Mutations in an antibody Fv designed against a putative pterin-4-alpha-carbinolamine dehydratase

A helical arginine, offering both a positive charge and a long side chain to pack against, marks the site on this bacterial putative pterin-4-alpha-carbinolamine dehydratase. Glutamates, a lysine and small nonpolar patches make up much of the surrounding surface. All structures and binding outcomes here are computed predictions, with no experimental support.

Target sequence: MKTPLLSSEELTASLATLNGWAVEGKEIVKTFKFAAYLAGIDFVSKLGHAAEAMNHHPDLIVGWRKVTVKLSTHSAGGLTELDLTLAREAEKIASA

Starting Fv: VH: EVQLQQSGADLVKPGASVKLSCTASGFTYTNYWIHWVKQRPEQGLEWIGRIFFKNGYTKYDPKFQGKATITTDTSSNTAYLQLSSLTSEDTAVYYCASEPRGYYDAMEYWGQGTSVTVSS VL: DIQMTQSPASLSASVGETVTITCRASGNILTWFAWYQQKQGKSPQLLVYSASNLADGVPSRFSGSGSGTQYSLKINSLQPEDFGSYYCQHHFLFSVTFGGGTKLEIK

Predicted starting complex, target first:
């Protein structure tokens, strides 16, 4: 069963409560910055466990003291509640 | 000092509609949600739905689809809950609550509640 | 839909006792979980958010714990003002559900 695509209003409301997420095509994207390289690795590890628990996985690009998170629901052809939920989880992990 | 002030008690007849209000003060007034929660006498809490104050986007619990309509008036910082086709099952206290940033979808601030009594 | 099962439904305890209230979710909710207190005739008040963080002004005798599907609220050394009803709540996958509540009464 496909999860339904978010409406533009729903997407706008959800993103307004998040900092620094941009819509890029069919994805939402944010680059998180860290004081140390290993803090970024720890973030990736924690977010990876959350993704596995949701069975919904971001693309993660690890750079020097930064991690770019890209989220989309490929089976739905765009953005769904799964993407926004995992984006909120990333924010919670990063702020902890 | 964040406050949610709700409208006064209503006594209404079956089949009628009622519109409850919840006026917010003390917020940064664009990026927050207002939730509505029902509590029947001697019963637990039921989530009705929520509205994003800035753009009016709503999400409802399926049990309240067709029963409840949540709207806002941003100029007065007020959210509304309209209940249609009232029955005795709609007799309850109705709360509004806000979901501010930093509490991760928890309802930190609650209005005082509005009692609705549906009687024949 | 993720269901919440809160237990016990009612509990009698004395001032000074320690009590624990539990909620179980039917699926993993990644600590998107809160506890509320409602005193008789009053509005609910937030106690705990994100499973374990105390809301502002909540006494340290309250503590929340849990992850995944199991969550608990512990109240150490009950005070007279702690009697009332307690509700758990999740907000996961754009869905909000309250537990059935626990009525905490003075013994």
């Amino acid at each position: 069963m496909k999860t339904p695509l978010l409406s533009s209003e729903e997407l706008t409301a959800s993103l307004a409560t998040l900092n620094g997420w941009a819509v890029e095509g069919k994805e939402i994207v944010k680059t998180f910055k860290f004081a140390a390289y290993l803090a970024g690795i720890d973030f990736v590890s924690k977010l990876g466990h959350a993704a596995e628990a949701m069975n919904h996985h971001p693309d993660l690009i690890v750079g020097w003291r930064k991690v770019t998170v890209k989220l989309s629901t490929h089976s739905a052809g765009g953005l769904t509640e799964l993407d926004l939920t995992l984006a909120r989880e990333a924010e919670k992990i990063a702020s902890a | 000092e964040v406050q949610l002030q709700q409208s006064g008690a209503d006594l209404v007849k079956p089949g009628a509609s009622v519109k409850l209000s919840c006026t917010a003060s003390g917020f940064t007034y664009t990026n927050y949600w207002i939730h509505w929660v029902k509590q029947r006498p001697e019963q637990g809490l039921e989530w009705i739905g929520r509205i994003f104050f800035k753009n009016g986007y709503t999400k409802y619990d399926p049990k309240f689809q067709g029963k409840a309509t949540i709207t806002t008036d941003t100029s007065s910082n007020t959210a509304y809950l309209q209940l249609s086709s009232l029955t005795s099952e709609d007799t309850a206290v109705y709360y509004c609550a806000s979901e501010p940033r930093g509490y991760y979808d928890a309802m930190e601030y609650w209005g005082q509640g509005t009692s609705v009594t549906v009687s024949s | 839909d993720i269901q919440m099962t809160q237990s016990p439904a009612s509990l009698s305890a004395s001032v000074g006792e320690t009590v624990t209230i539990t909620c179980r979710a039917s699926g993993n909710i990644l600590t998107w979980f809160a506890w509320y207190q409602q005193k008789q005739g009053k509005s609910p008040q937030l106690l705990v958010y994100s499973a374990s963080n105390l809301a502002d002004g909540v006494p340290s005798r309250f503590s929340g714990s849990g992850s995944g599907t199991q969550y608990s609220l512990k109240i150490n050394s009950l005070q007279p003002e702690d009697f009332g009803s307690y509700y758990c709540q999740h907000h996961f996958l754009f869905s909000v559900t309250f537990g059935g509540g626990t009525k905490l009464e003075i013994k």

Binder residues carry the prefix H: (heavy chain) or L: (light chain), and target residues have none. Numbering is sequential along each chain and follows no antibody scheme.

In the starting model, CDR-H1 and CDR-H2 cover the helix from Glu9 to Ala16. CDR-H3 and the light chain meet the helix from Glu81 to Ser95, where H:Glu99 and H:Asp105 form salt bridges with Arg88. Each candidate is built from and compared with the best design so far, called the reference.

(1) Candidate L:F33L has a predicted affinity about level with the reference. Neither phenylalanine nor leucine holds a steady target contact at this CDR-L1 position. Lys92 loses its packing with H:Tyr104 and its hydrogen bond to the L:Thr31 backbone, apparently at little cost. The mutation is not kept.

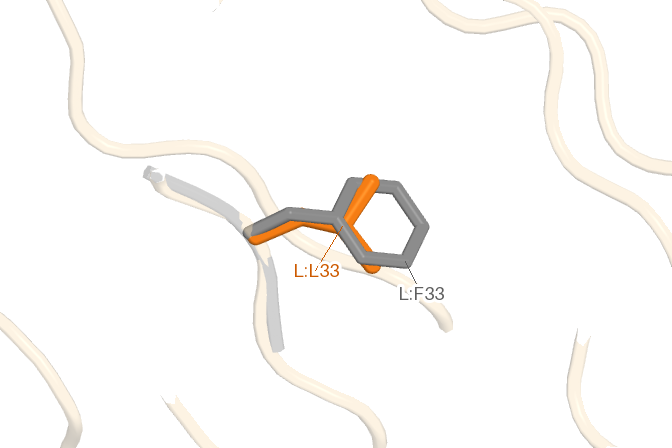
L:F33L, with the old side chain in gray and the new in orange; target residues, blue in close-ups, are too distant to be drawn here. In every panel, a dashed line is a polar contact in that particular model; only those that persist from model to model count as bonds in the text.

(2) Adding H:N31Y/H:W33N should make binding much weaker. In the reference, H:Asn31 lies against Ala16 and hydrogen-bonds to its backbone, while H:Trp33 covers Ala13. The candidate cannot be placed reliably on the target. Tyrosine may crowd the helix, or asparagine may leave Ala13 uncovered, but the two CDR-H1 mutations cannot be judged separately.

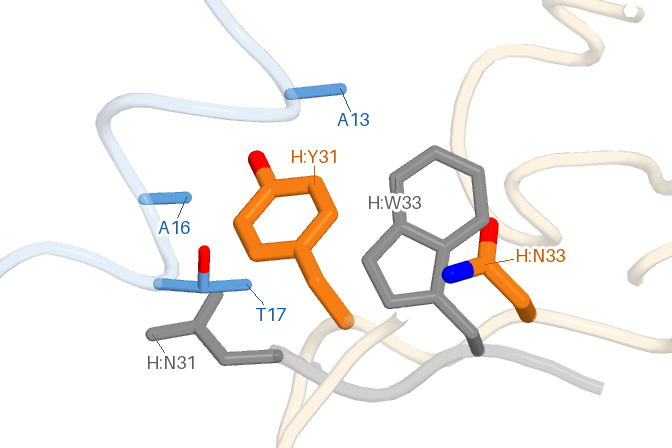
H:N31Y/H:W33N with target Ala13, Ala16 and Thr17.

(3) H:Y104F/H:D105E/L:N28T is flagged as probably far looser than the reference. In CDR-H3, H:Tyr104 rests on Lys92 and hydrogen-bonds to Ser95, and H:Asp105 pairs with Arg88. In CDR-L1, L:Asn28 only grazes Ala53. Removing a hydroxyl, lengthening an acid and exchanging small polar residues are each modest changes, yet together they leave no dependable pose. Which is responsible is unresolved.

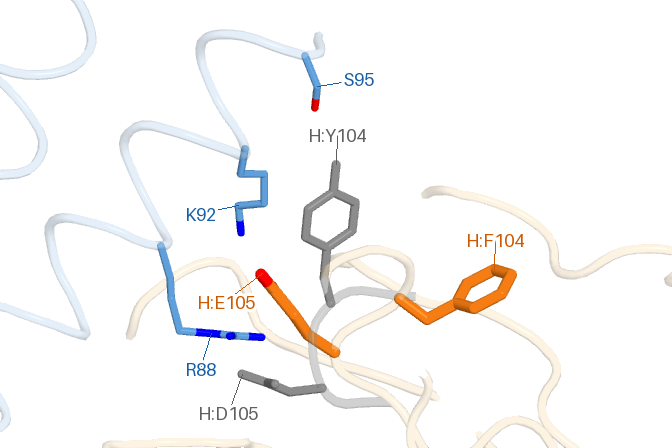
H:Y104F/H:D105E, laid onto the earlier pose, with target Arg88, Lys92 and Ser95.

(4) Candidate H:F52A has a predicted affinity far below the reference. The CDR-H2 phenylalanine spans Ala13 and Ala16, and with alanine the model finds no convincing arrangement. Target alanines project very little, so the binder probably has to supply the bulk that closes this part of the interface.

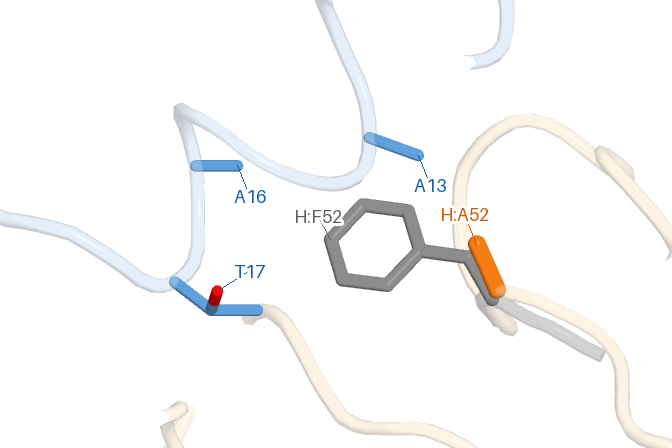
H:F52A with target Ala13, Ala16 and Thr17.

(5) Adding H:R101L is expected to weaken binding greatly. H:Arg101 in CDR-H3 donates a hydrogen bond to the Ala16 backbone, which a leucine side chain cannot do, and the candidate's placement is uncertain. The bond may matter in this particular reference, or leucine may suit the loop poorly.

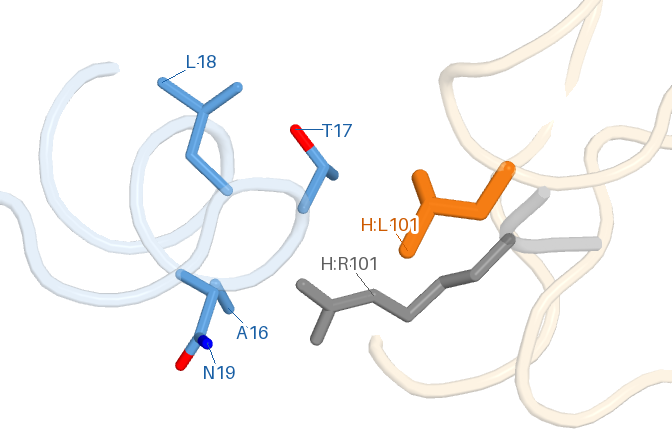
H:R101L with target Ala16, Thr17, Leu18 and Asn19.

(6) L:F94G is flagged as probably tighter than the reference. The CDR-L3 phenylalanine lies against Glu10, Glu81 and Leu84, whereas glycine hydrogen-bonds to Glu81 through its backbone. A polar backbone plausibly suits this acidic patch better than a large nonpolar ring. Elsewhere, H:Tyr104 leaves Lys92 and Ser95 for Arg88, and H:Asp105 loses its salt bridge to Arg88, so those earlier contacts appear dispensable here. This candidate becomes the reference.

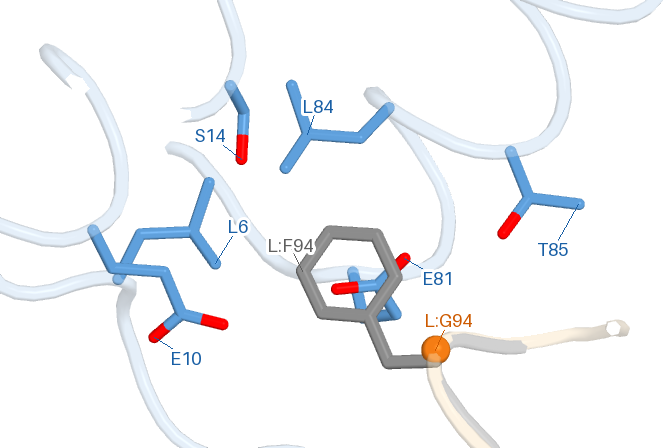
L:F94G with target residues including Glu10, Glu81, Leu84 and Thr85.

(7) Adding H:F53L/H:Y57F/L:W32F should make binding tighter. H:Phe57 stays against Glu9 and Glu10 but lacks the tyrosine's hydrogen bond to Glu10 and its contact with Ala13. L:Phe32 gives up the tryptophan's hydrogen bond to Glu89 and lies across Thr85 and Glu89 as well as Arg88 and Lys92. Neither H:Phe53 nor H:Leu53 engages the target steadily. H:Lys59 gains salt bridges to Glu10 and Glu81, perhaps because the hydroxyl no longer occupies Glu10, and L:Leu93 reaches Leu82. No single mutation can be credited, and all three enter the reference.

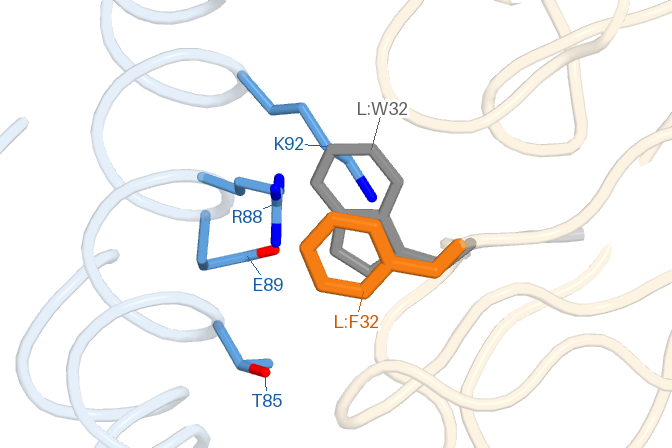
L:W32F with target Thr85, Arg88, Glu89 and Lys92.

(8) Candidate H:W33Y shows a large drop in computed affinity relative to the reference. Tryptophan covers Ala13, while tyrosine yields no trustworthy pose. As in candidate 2, the indole is gone, which suggests that its size or shape matters and that an aromatic ring alone is insufficient.

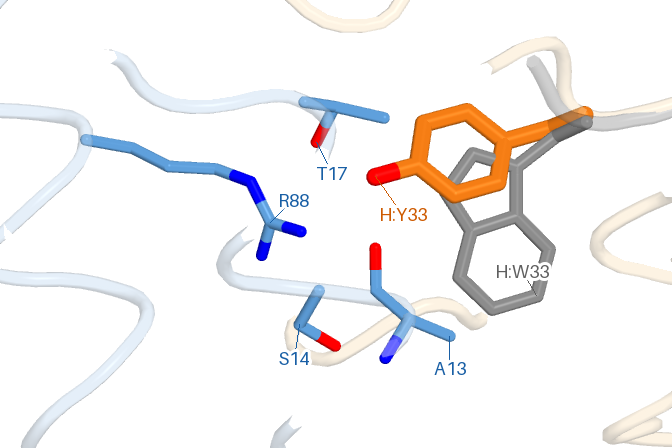
H:W33Y, laid onto the earlier pose, with target Ala13, Ser14, Thr17 and Arg88.

(9) Adding H:F57Y/L:F32W is predicted to weaken binding. These reversions restore the hydrogen bonds to Glu10 and Glu89, but L:Trp32 lacks the packing against Thr85 and Glu89, and H:Lys59 loses its salt bridges. The regained bonds seem to be worth less than what they displace. Because H:Leu53 is still present, at least one of the two phenylalanines appears beneficial, and both stay.

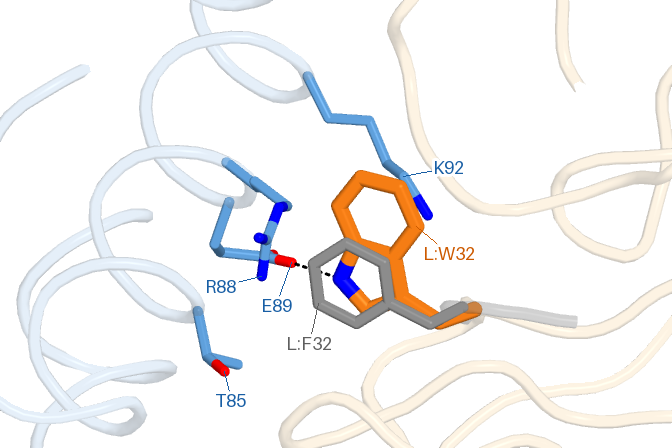
L:F32W with target Thr85, Arg88, Glu89 and Lys92.

(10) H:K59N is flagged as probably much looser than the reference. This CDR-H2 lysine bridges Glu10 and Glu81, joining the two main helices of the site. Asparagine is shorter and neutral, and the candidate has no well-defined position on the target. The acidic pair likely needs a positive charge with enough reach.

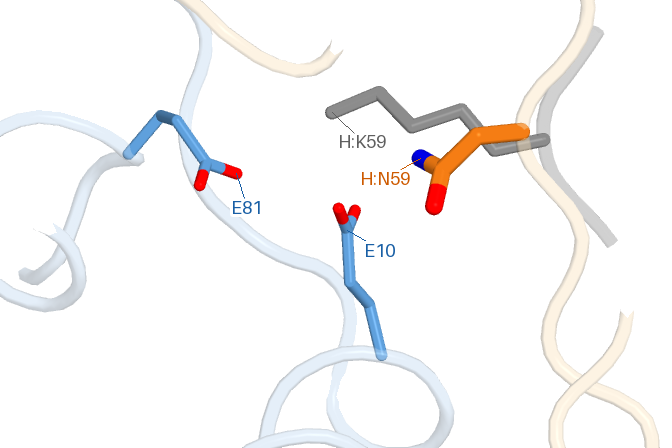
H:K59N, laid onto the earlier pose, with target Glu10 and Glu81.

(11) Candidate H:T58A/H:E108D has increased predicted affinity relative to the reference. Neither position, in CDR-H2 and CDR-H3 respectively, touches the target steadily before or after. The new contacts arise elsewhere: the H:Gly102 backbone hydrogen-bonds to Arg88, and H:Tyr103 meets Leu18. The smaller side chains may let the loops settle differently, although the contacts do not show how, or which mutation acts. Both are carried forward.

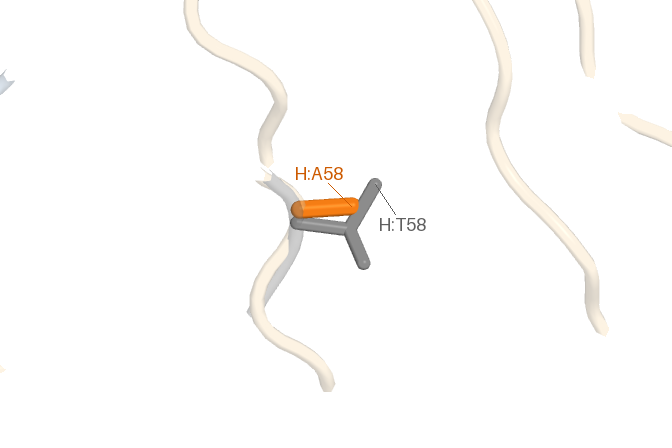
H:T58A, with no target residue near enough to be drawn.

(12) Adding L:H91D should make binding weaker. In CDR-L3, L:His91 rests against Arg88 and hydrogen-bonds to it through the backbone. Aspartate forms salt bridges with Arg88 and Lys92 and moves the backbone bond to Lys92, but the pose shifts. H:Trp33 and H:Phe52 slide from Ala13 to Thr17, H:Asn31 loses its packing with Ala16, and H:Arg50 approaches the like-charged Arg88. Displaced packing and repulsion probably outweigh the new charge pairs.

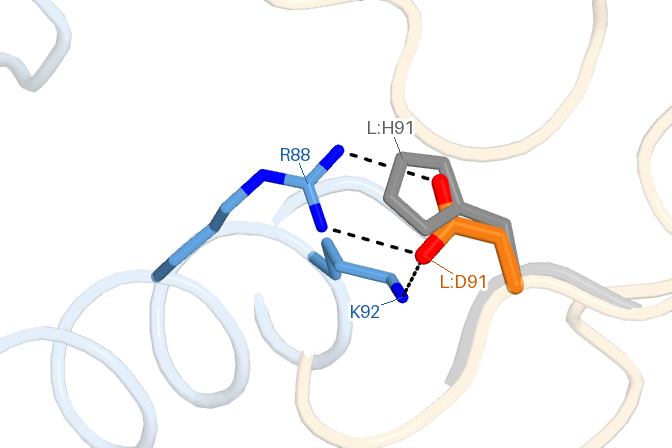
L:H91D with target Arg88 and Lys92, the old binder laid onto the new pose.

(13) H:K54G/H:R101P/L:H91D is flagged as probably looser than the reference. H:Lys54 has no steady contact, H:Arg101 by now only brushes Thr17, and neither replacement engages the target. L:Asp91 again pairs with Arg88 and Lys92, with the same shift and loss of alanine packing. The resemblance to candidate 12 points to the aspartate as the likely cause.

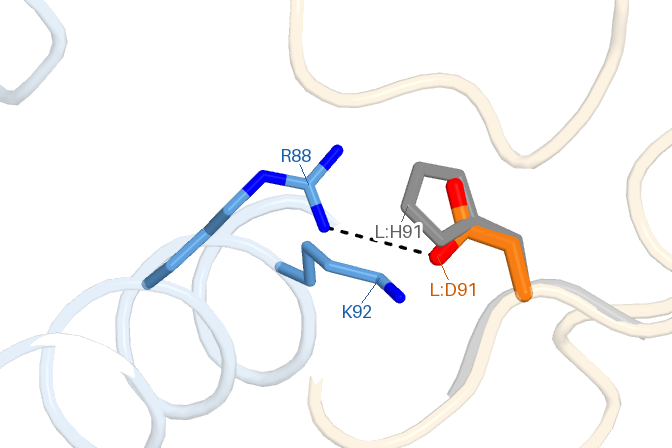
L:H91D in candidate 13 with target Arg88 and Lys92, the old binder laid onto the new pose.

(14) Candidate H:T30N/H:G102K/L:H91D has decreased computed affinity relative to the reference. Neither H:Thr30 nor H:Asn30 holds a target contact, and H:Lys102 loses the glycine's backbone bond to Arg88 without forming another. The L:Asp91 salt bridges recur, along with the shifted pose and the approach of H:Arg50 to Arg88. Any separate cost of replacing the glycine is unknown.

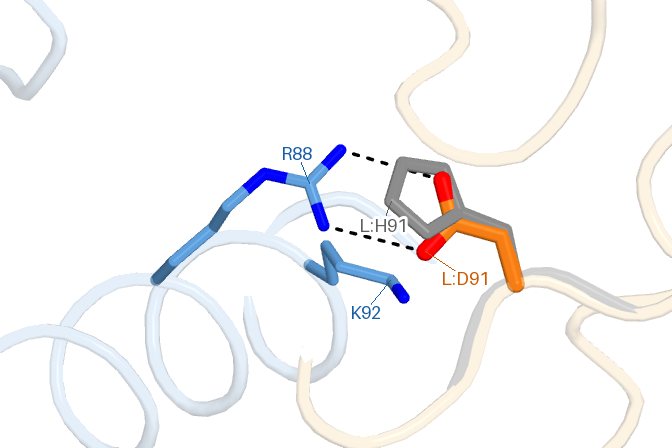
L:H91D in candidate 14 with target Arg88 and Lys92, the old binder laid onto the new pose.

(15) Adding H:R101P/L:H91D is expected to weaken binding. Proline gives up the arginine's faint contact with Thr17, and L:Asp91 now engages only Lys92, by a salt bridge and a backbone hydrogen bond. The heavy chain again slips off Ala13. This displacement accompanies L:H91D with every set of partners tried, so it probably stems from the aspartate. The reference is unchanged.

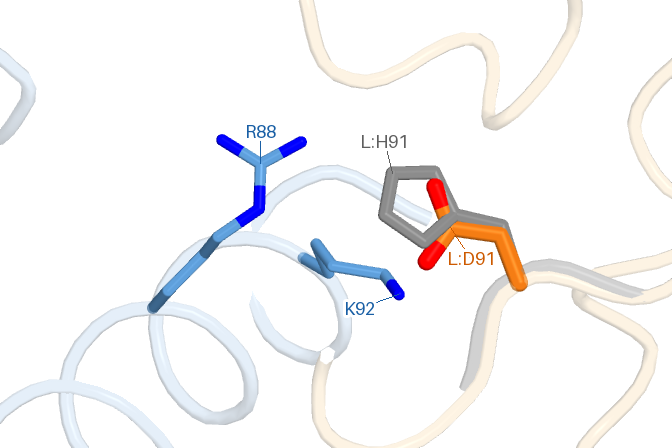
L:H91D in candidate 15 with target Arg88 and Lys92, the old binder laid onto the new pose.

The best design overall is candidate 11, which carries H:F53L/H:Y57F/H:T58A/H:E108D and L:W32F/L:F94G. Its interface is modelled with confidence, and it is predicted to bind far better than the starting Fv.

Final Fv: VH: EVQLQQSGADLVKPGASVKLSCTASGFTYTNYWIHWVKQRPEQGLEWIGRIFLKNGFAKYDPKFQGKATITTDTSSNTAYLQLSSLTSEDTAVYYCASEPRGYYDAMDYWGQGTSVTVSS VL: DIQMTQSPASLSASVGETVTITCRASGNILTFFAWYQQKQGKSPQLLVYSASNLADGVPSRFSGSGSGTQYSLKINSLQPEDFGSYYCQHHFLGSVTFGGGTKLEIK

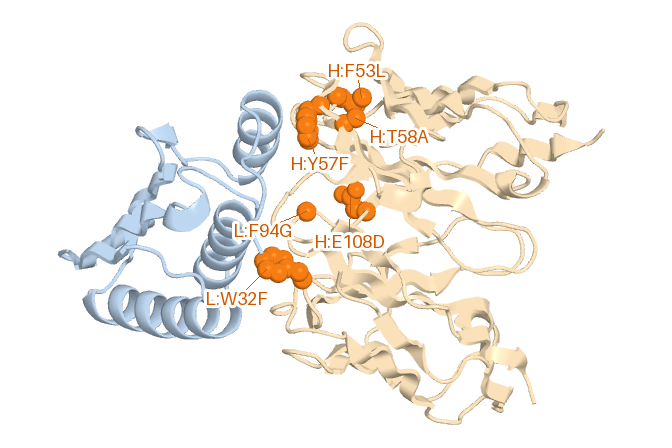
The final complex, with the target in pale blue, the binder in pale orange and side chains that differ from the start as orange spheres.

The predictions favor large aromatic side chains over the target's alanine patch, with H:Trp33 on Ala13 and H:Phe52 across Ala13 and Ala16. At Glu10 and Glu81 they favor the long, positive H:Lys59, accompanied by H:Phe57 and by L:Gly94, whose backbone bonds to Glu81.

Around Arg88 and Lys92, the preferred design relies largely on packing and backbone hydrogen bonds. L:Phe32, L:His91 and H:Tyr103 lay their rings along this helix. The backbones of H:Gly102 and L:His91 hold Arg88, while L:Leu30, L:Thr31 and an H:Asp105 salt bridge hold Lys92. The nonpolar side chains of L:Leu30, L:Phe92 and L:Leu93 together cover Ala50, Met54, Leu82 and Thr85.

The predictions disfavor shrinking the rings over Ala13, replacing H:Lys59 with a short neutral residue, restoring H:Tyr57 and L:Trp32 together, and putting an acid in place of L:His91. On this surface, an added hydrogen bond or salt bridge is not expected to help if it displaces the packing and charge pairs already in place.